The target was the UEV domain of human tumor susceptibility gene 101 protein (TSG101). Its binding site consisted of helical segments and neighboring loops, with exposed hydrophobic side chains bordered by charged ones. The binder was an antibody Fv, examined as a ranked series of variants.

Target sequence: AVSESQLKKMVSKYKYRDLTVRETVNVITLYKDLKPVLDSYVFNDGSSRELMNLTGTIPVPYRGNTYNIPICLWLLDTYPYNPPICFVKPTSSMTIKTGKHVDANGKIYLPYLHEWKHPQSDLLGLIQVMIVVFGDEPPVFSRP

Starting Fv: VH: QVQLQESGPGLVKPSETLSLTCTVSGFSVSDYALHWVRQAPGKGLEWLGVIDGSGDTDYNTPFTSRLTISVDTSKNQFSLKLSSVTAADTAVYYCARLLGDDFAHWGQGTLVTVSS VL: EIVLTQSPDFQSVTPKEKVTITCRASQSVLNYLHWYQQKPDQSPKLLIKHATELHSGIPSRFSGSGSGTDFTLTINSLEAEDAATYYCQQDIAYPITFGQGTKLEIK

Folding the sequences together gives this model.
């Protein structure tokens, strides 16, 4: 398990380090299949920054079964005052199902993200909303 | 103090494009998601779509081929264009900062009539 | 698309009586359910946010309850100025949707 001190090192360049670590601990404590990863994020203008993401699966009930949906939540260095950038990350055995909430690249769109406002919005609330929305419209399906 | 004000022509001919502008004061259009909602006479509220300050949009399904929402941060305005209108598009059009936060605000609404 | 069904469509009520309006969602919206009041020739006005939170400046006779799929707006002692149409609205998922409305009249 990633320690709090290891998280502090990952986000050492973040503007709101303590808030980011606190929310990350809350998330990984409840969602054991999400793990923090430090990696390079490339923005649309070609620039890149080293940012922490939470990568792994979340459990989504769908029609009486629970499916482990792979996601990646990128935390900007201004988190929590700006929302994470969120993706569905299909494995080789699945493909993205595009719709109102997921585009062809896997980027996730939700009212919760558009209306994001600290402190009312947080990562746990976001994941709860994802579970409900994806439980109605799964964002992936198995490859034939 | 927060205000949103719709403006545009009140009469549009069928098959033409309905074009409205919302002028915002008291906050920056780049800081909030901004919505268009309409209400046909005597009917309920219908959400049309949303835009945020970065230009990301979502449109209600029946309108995806006809609706464009855009933002002009230099003028603190956002706008709606609805193409190929029919009598069914006659409604009061509201711009709004919807919500779930302490700052839900609606414009006063503007009636647009589609008639030959 | 999440359908919000209000009940009743219309109610005529004596002043000072208690009024209950319900909203049922076709699937869970958690607490992302909001209530609006709309008087004739006016824009909608937020009353209750997140199912139960009274919006700033709204009289305490208004309250909201419920979560998931079943929600209630209550007006404990109806006043003449409460004659209006009431809408529930969800914003858990796109498209954002409203209930069909409940019109209240005062006897």
């Amino acid at each position: 398990a990633v320690s709090e001190s290891q998280l502090k090192k990952m986000v050492s360049k973040y503007k709101y380090r303590d808030l980011t670590v606190r929310e990350t601990v809350n998330v990984i404590t409840l969602y054991k299949d999400l793990k923090p990863v430090l990696d390079s994020y490339v923005f649309n203008d070609g620039s890149s920054r080293e940012l922490m993401n939470l990568t792994g699966t979340i459990p989504v009930p769908y029609r009486g079964n629970t499916y482990n949906i792979p996601i990646c939540l990128w935390l900007l260095d201004t988190y929590p005052y700006n929302p994470p950038i969120c993706f569905v990350k299909p494995t080789s055995s699945m493909t993205i199902k595009t719709g109102k909430h997921v585009d062809a690249n896997g980027k996730i769109y939700l009212p919760y993200l558009h209306e994001w406002k600290h402190p009312q919005s947080d990562l746990l609330g976001l994941i709860q909303v994802m579970i409900v929305v994806f439980g109605d419209e799964p964002p992936v399906f198995s490859r034939p | 103090q927060v205000q949103l004000q719709e403006s545009g022509p009140g009469l549009v001919k069928p098959s033409e494009t309905l074009s409205l502008t919302c002028t915002v004061s008291g906050f920056s259009v780049s800081d909030y998601a901004l919505h268009w909602v309409r209400q046909a006479p005597g009917k309920g509220l219908e959400w049309l779509g949303v835009i945020d300050g970065s230009g990301d949009t979502d449109y209600n399904t029946p309108f995806t081929s006809r609706l464009t929402i855009s933002v002009d941060t230099s003028k603190n305005q956002f706008s709606l264009k609805l193409s190929s209108v029919t009598a069914a598009d006659t409604a009061v059009y509201y711009c709004a900062r919807l919500l779930g936060d302490d700052f839900a605000h609606w414009g006063q609404g503007t009636l647009v009539t589609v008639s030959s | 698309e999440i359908v919000l069904t209000q009940s009743p469509d219309f109610q005529s009520v004596t002043p000072k009586e208690k009024v209950t309006i319900t909203c049922r969602a076709s699937q869970s919206v958690l607490n992302y359910l909001h209530w609006y009041q709309q008087k004739p020739d006016q824009s909608p006005k937020l009353l209750i946010k997140h199912a139960t939170e009274l919006h700033s400046g709204i009289p305490s006779r208004f309250s909201g309850s419920g979560s998931g799929t079943d929600f209630t707006l209550t007006i404990n002692s109806l006043e003449a100025e409460d004659a209006a149409t009431y809408y529930c609205q969800q914003d858990i998922a796109y498209p954002i949707t409203f209930g069909q409305g409940t019109k209240l009249e005062i006897k």

All structures and binding effects came from computation rather than measurement. The prefixes H: and L: mark the heavy and light chains, target residues have no prefix, and numbering is sequential along each chain. Each step was compared with the parent sequence, the best design up to that point.

In the starting model, L:L30, L:Y32 and L:I92 gathered around V129, with L:Q27 against D136. L:Y94 lay against H101, L110, P111 and H114. H:A33 and H:D52 also touched H114, while H:H35 hydrogen-bonded to E115.

The binder bearing H:F103N, L:D91A and L:Y94F was predicted to bind better than the starting Fv and became the parent sequence. L:F94 lost the tyrosine's hydrogen bond to H114 but added contact with Y109. Elsewhere, H:D58 bonded to H114 and L:I96 met P111. Before and after, position L:91 only grazed P111 and H:103 made no lasting contact. Removing a charge beside the nonpolar proline may have helped, but no substitution was isolated.

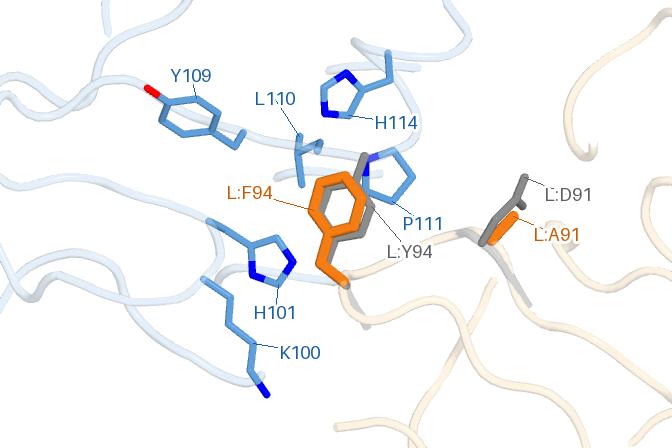
L:Y94F and L:D91A near H101, Y109, P111 and H114, with old side chains gray, new ones orange and target residues blue. Dashes in these pictures mark polar contacts in a single prediction; the text follows the consensus of the predictions, so the two can differ.

Binding after the reversal L:F94Y was computed to match that of the parent sequence, which was kept. The restored hydroxyl bonded to H114, while H:D52 and H:D58 lost their bonds to it, perhaps an even exchange. The earlier gain therefore probably came from H:F103N, L:D91A or both.

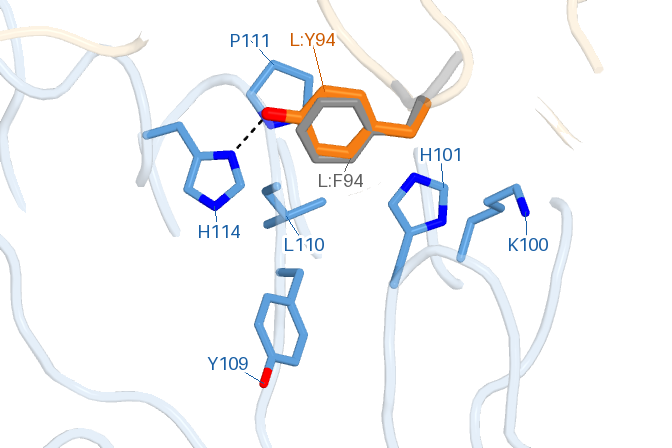
L:F94Y beside H101, Y109, P111 and H114.

With H:D52N, H:L99I and L:A93T, the target was expected to be held more weakly, and the set was rejected. L:T93 packed against H101 more fully than alanine had. However, H:N52 lost the aspartate's hydrogen bond to H114, and the β-branched H:I99 scarcely reached E115, which leucine had contacted. A looser hold on this helix was a plausible cause.

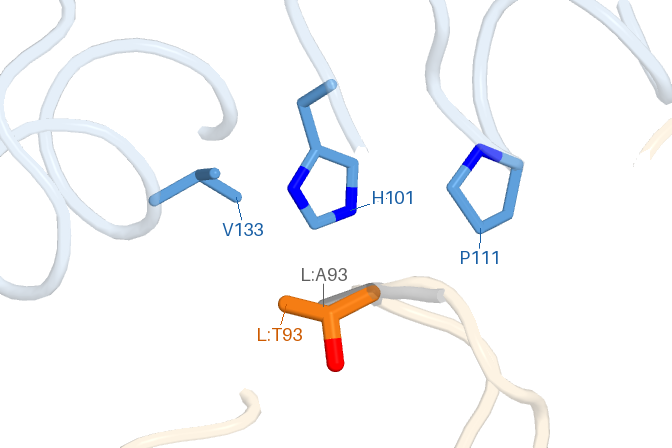
L:A93T beside H101, P111 and V133.

The substitution H:D58K slightly increased predicted affinity and was carried forward. Aspartate had bonded to H114, whereas the longer lysine lay against K100 and hydrogen-bonded to its backbone. A backbone carbonyl can accept a bond from lysine even when its own residue is positively charged, which may explain the small benefit.

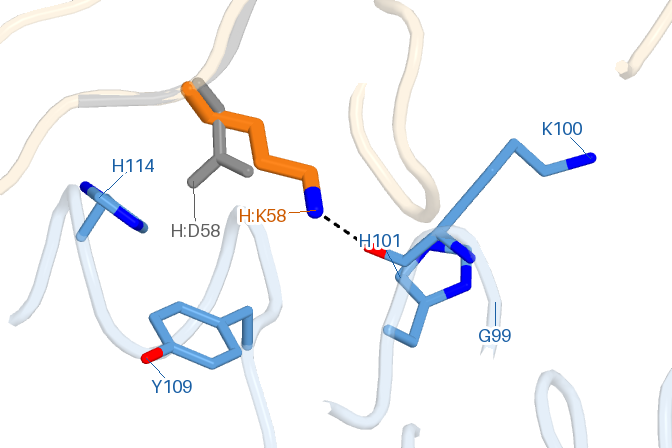
H:D58K near K100, Y109 and H114.

Following H:A33T, the modelled complex was about equally stable, so alanine stayed. Threonine kept the E115 contact and bonded to the backbone of H114, and H:R97 formed a salt bridge with E115. These gains may have been offset when H:D31 and H:Y32 let go of K117.

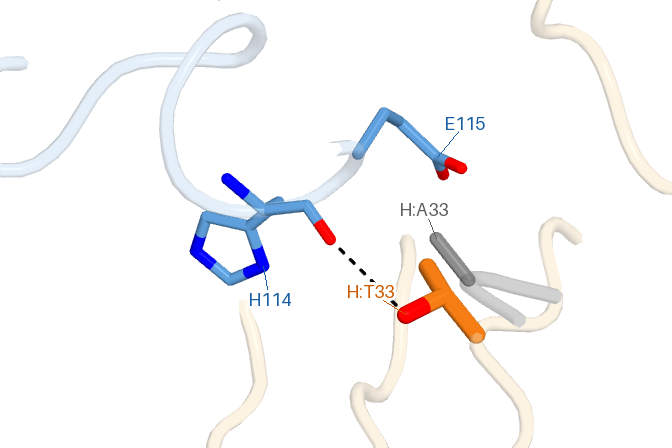
H:A33T beside H114 and E115.

The binder carrying L:Q27K was predicted to bind about as well as the parent sequence and was not adopted. A salt bridge to D136 replaced glutamine's hydrogen bond. Exposed charge pairs often yield little, because both partners already interact well with water.

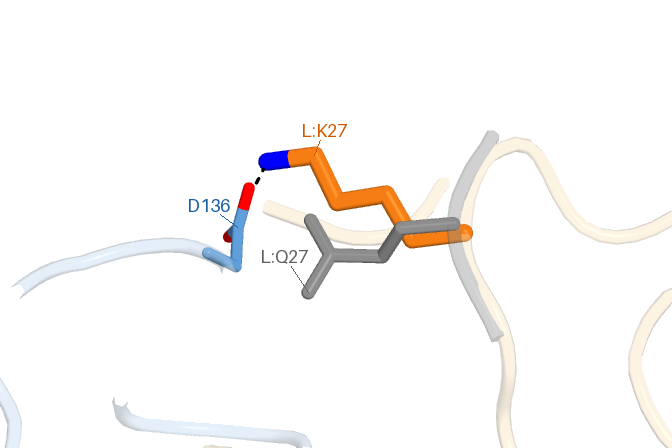
L:Q27K beside D136.

Binding after H:Y32D, L:A93H and L:I96M was computed to be worse, and the parent sequence stood. H:D32 traded aromatic packing on K117 for a salt bridge. L:H93 packed more extensively than alanine and bonded to D136, while L:M96 stayed on P111. Contacts lost between H:D31 and K117, H:A33 and E115, and L:L30 and Q128 may have outweighed the additions.

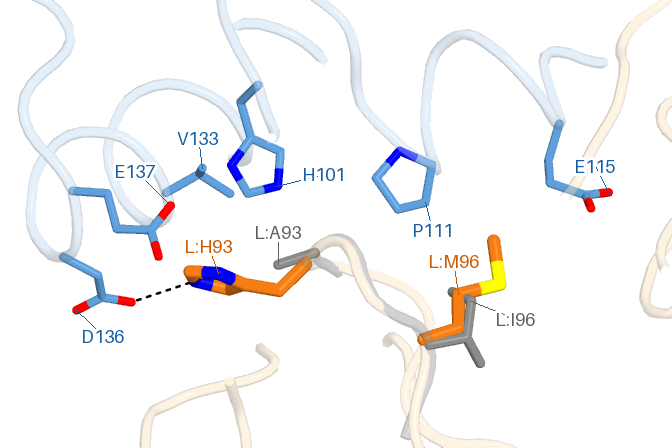
L:A93H and L:I96M near H101, P111, V133 and D136.

With H:D56E, H:G100D and L:I96L, the target was expected to be held about as tightly, and none was retained. The longer H:E56 formed a salt bridge with K107, which aspartate had only brushed. Position H:100 still lacked a steady partner, and L:L96 preserved the P111 contact. Again, a new charge pair came with lost contacts between the first heavy-chain loop and E115 and K117.

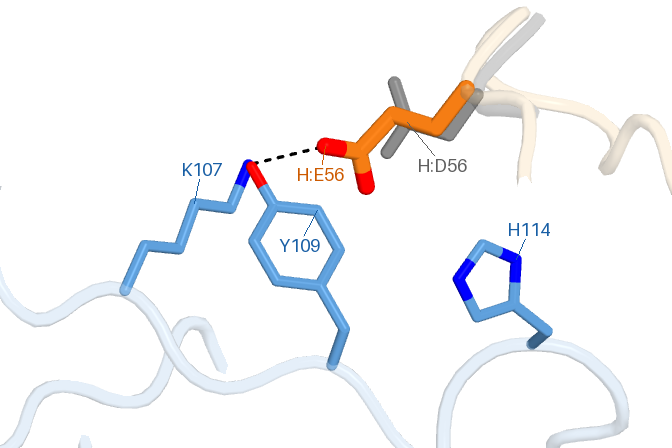
H:D56E near K107, Y109 and H114.

Together, H:A33H, L:Y32M and L:I92W greatly decreased predicted affinity and were discarded. The original residues had touched E115, Y112, V129 and V132, but the variant could not be placed reliably on the target. Crowding by histidine or tryptophan, or loss of the tyrosine ring, could have been responsible.

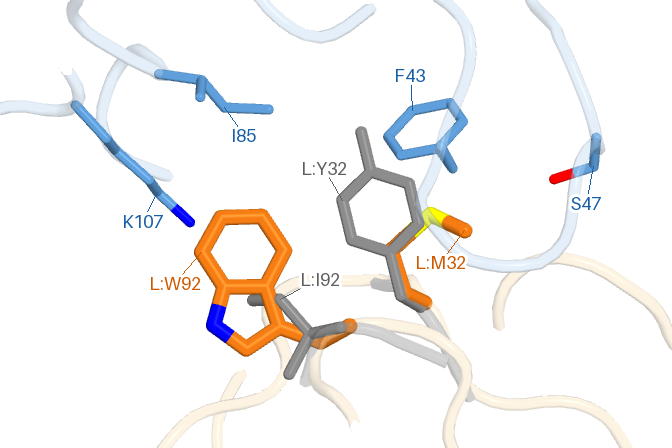
L:I92W and L:Y32M with F43, S47, I85 and K107, the old binder superimposed on the new pose.

Following H:D102Q, L:Q27Y and L:A93V, the modelled complex was about as stable as before, leaving the parent sequence in place. H:Q102 settled against Q120, L:Y27 bonded to the backbone at V132, G135 and D136, and L:V93 packed against H101 and V133. Losses elsewhere, including the bond from H:D52 to H114, may have cancelled these closer contacts.

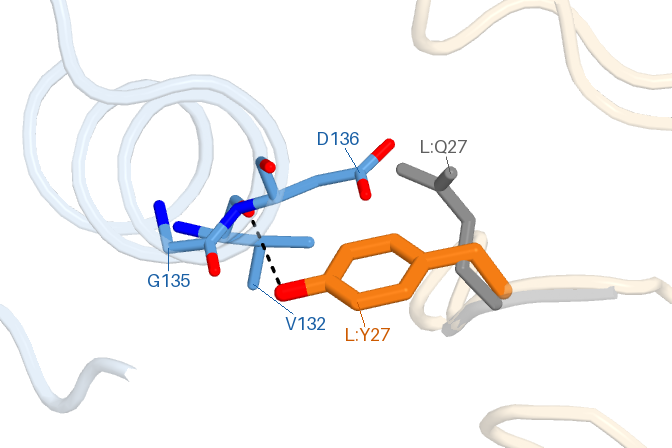
L:Q27Y beside V132, G135 and D136.

The binder bearing H:T57S, L:Q27R and L:F94Y was predicted to bind much like the parent sequence and was set aside. Neither residue at H:57 engaged the target steadily. Arginine paired with D136 and tyrosine bonded to H114, interactions that had also brought no net gain in single substitutions.

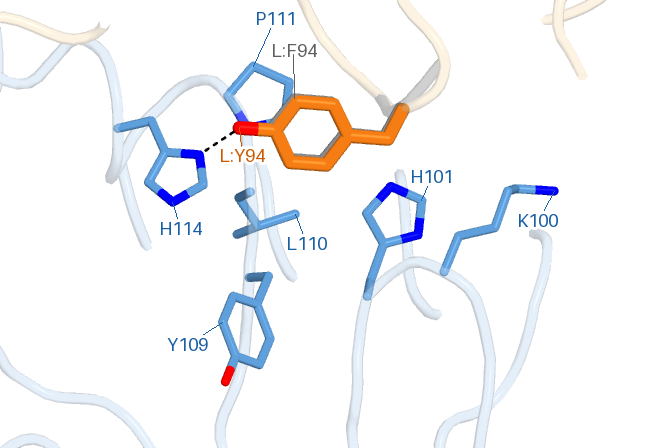
L:F94Y among H101, Y109, L110, P111 and H114.

Binding after H:Y32E was computed to be on par with that of the parent sequence, so tyrosine remained. Glutamate replaced packing against K117 with a salt bridge, while the hydrogen bonds from H:D31 to K117 and H:D52 to H114 disappeared. K117 apparently accepted either a ring or an opposite charge.

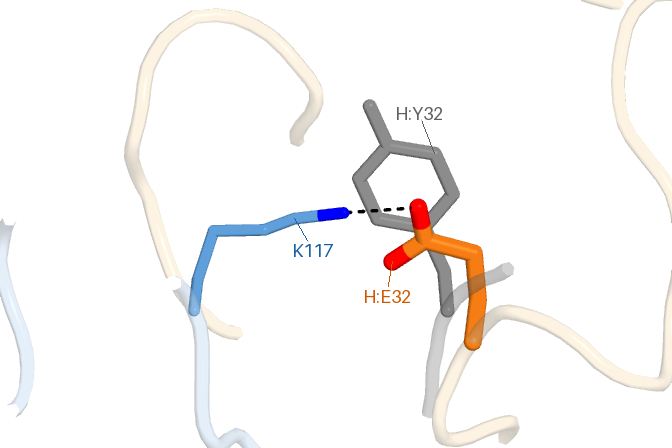
H:Y32E beside K117.

With H:K58A, H:D102G and L:F94Y, the target was expected to be held about equally tightly, and the parent sequence was kept. Alanine gave up the K100 contacts, glycine lost a marginal touch on Q120, and tyrosine bonded to H114. A new backbone hydrogen bond between H:Y59 and K100 may have compensated for the missing lysine.

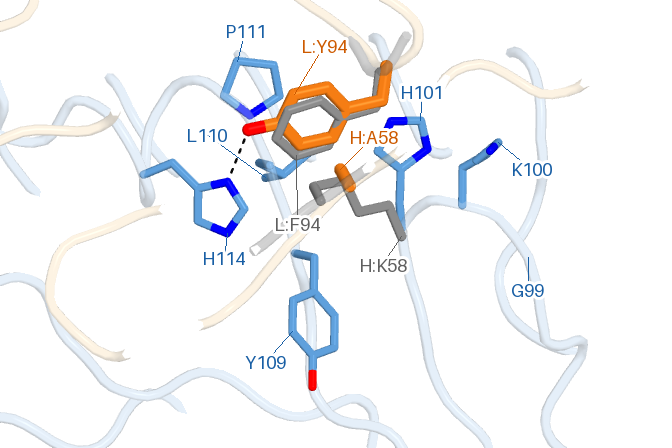
L:F94Y and H:K58A near K100, H101, Y109 and H114.

The substitution H:A33S left predicted affinity essentially unaltered and was not kept. Serine exchanged packing against E115 for hydrogen bonds to H114, but H:D52 lost its own bond there, and H:D31 and H:Y32 released K117. Like threonine, it seemed to redistribute interactions without strengthening the whole.

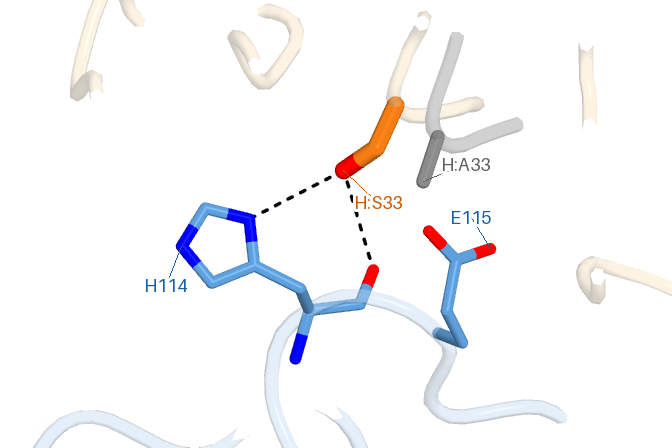
H:A33S beside H114 and E115.

Following H:K58S, L:L30S and L:F94K, the modelled complex was far less stable, and the variant was dropped. No dependable binding geometry emerged. Since H:K58 had been replaceable in another variant, the likelier causes were removing leucine from Q128, V129 and V132, or putting a charge where the aromatic ring had met L110 and P111.

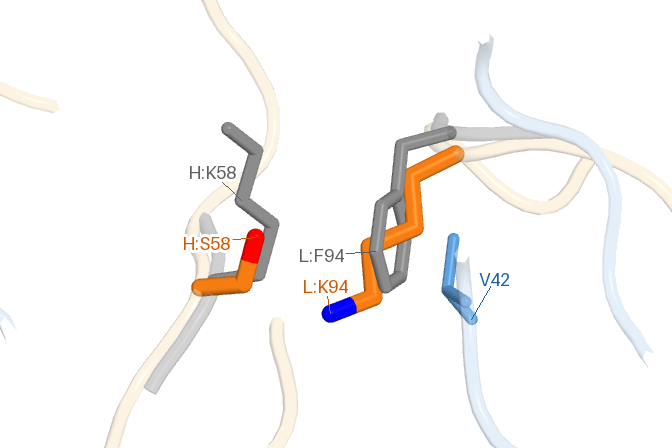
L:F94K and H:K58S with V42, the old binder superimposed on the new pose.

The binder carrying H:L99E, H:D101L and L:F94Y was predicted to bind about as well as the parent sequence, which stayed. H:L101 packed against K117, where aspartate had made no stable contact, and L:Y94 bonded to H114. H:E99 pressed closer to E115 than leucine had, so repulsion between like charges may have offset a gain.

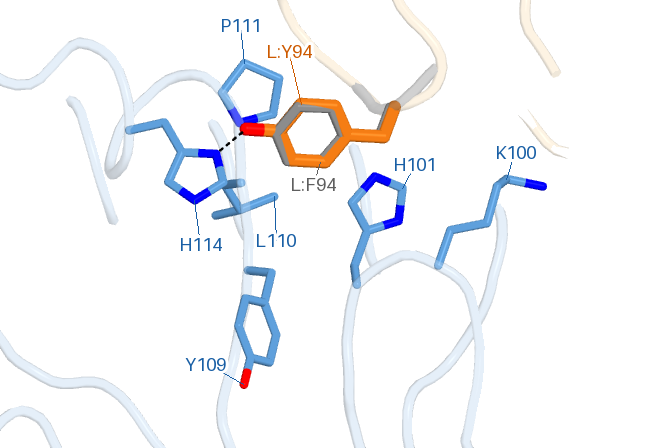
L:F94Y near H101, Y109, P111 and H114.

Binding after H:D52S, H:D101L and L:F94Y was computed to be slightly better, and all were adopted. Serine still touched H114 without aspartate's hydrogen bond, while L:Y94 and H:D56 now bonded to that histidine. H:L101 lay against K117 and Q120, whose methylene groups offer leucine a nonpolar surface. Relative to the preceding step, this variant both gained H:S52 and kept H:L99, so no single substitution could be credited.

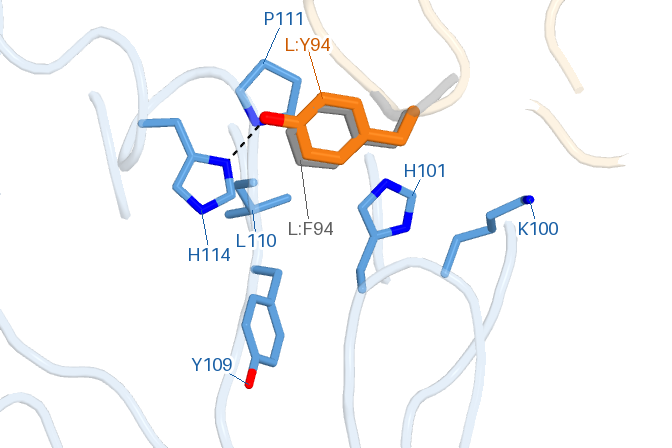
L:F94Y beside H101, L110, P111 and H114.

This variant was the best overall, with a confidently modelled interface and far better predicted binding than the start. It carried H:D52S, H:D58K, H:D101L, H:F103N and L:D91A, with tyrosine back at L:94.

Final Fv: VH: QVQLQESGPGLVKPSETLSLTCTVSGFSVSDYALHWVRQAPGKGLEWLGVISGSGDTKYNTPFTSRLTISVDTSKNQFSLKLSSVTAADTAVYYCARLLGLDNAHWGQGTLVTVSS VL: EIVLTQSPDFQSVTPKEKVTITCRASQSVLNYLHWYQQKPDQSPKLLIKHATELHSGIPSRFSGSGSGTDFTLTINSLEAEDAATYYCQQAIAYPITFGQGTKLEIK

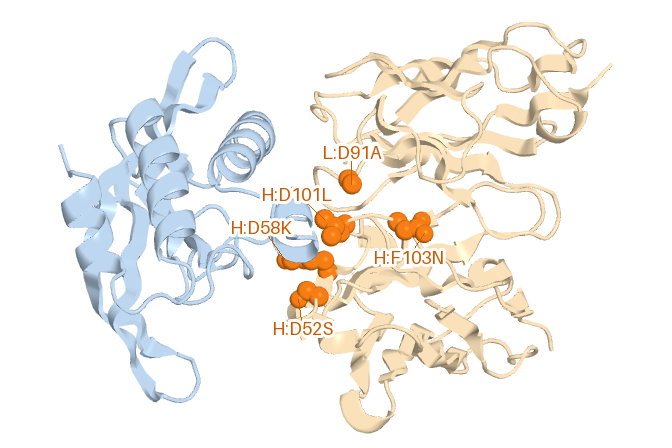
The whole final complex, with the target pale blue, the binder pale orange and side chains that differ from the start as orange spheres.

For this target, the predictions favored hydrophobic and aromatic packing by the light chain: L:L30, L:Y32 and L:I92 over Y112, V129 and V132, an aliphatic L:96 against P111, and either phenylalanine or tyrosine at L:94. In the heavy chain, they favored a small residue at H:33, hydrogen-bond partners for H114 and E115 such as H:D56 and H:H35, and, modestly, lysine at H:58 reaching the K100 backbone. L:A91 with H:N103, and H:S52 with H:L101, were supported only in combination.

Added salt bridges to K107, K117 or D136 brought no predicted advantage, and L:27 tolerated varied side chains. The combinations most clearly disfavored either put bulky rings at H:33 and L:92 while removing the ring at L:32, or made L:30 polar and L:94 charged.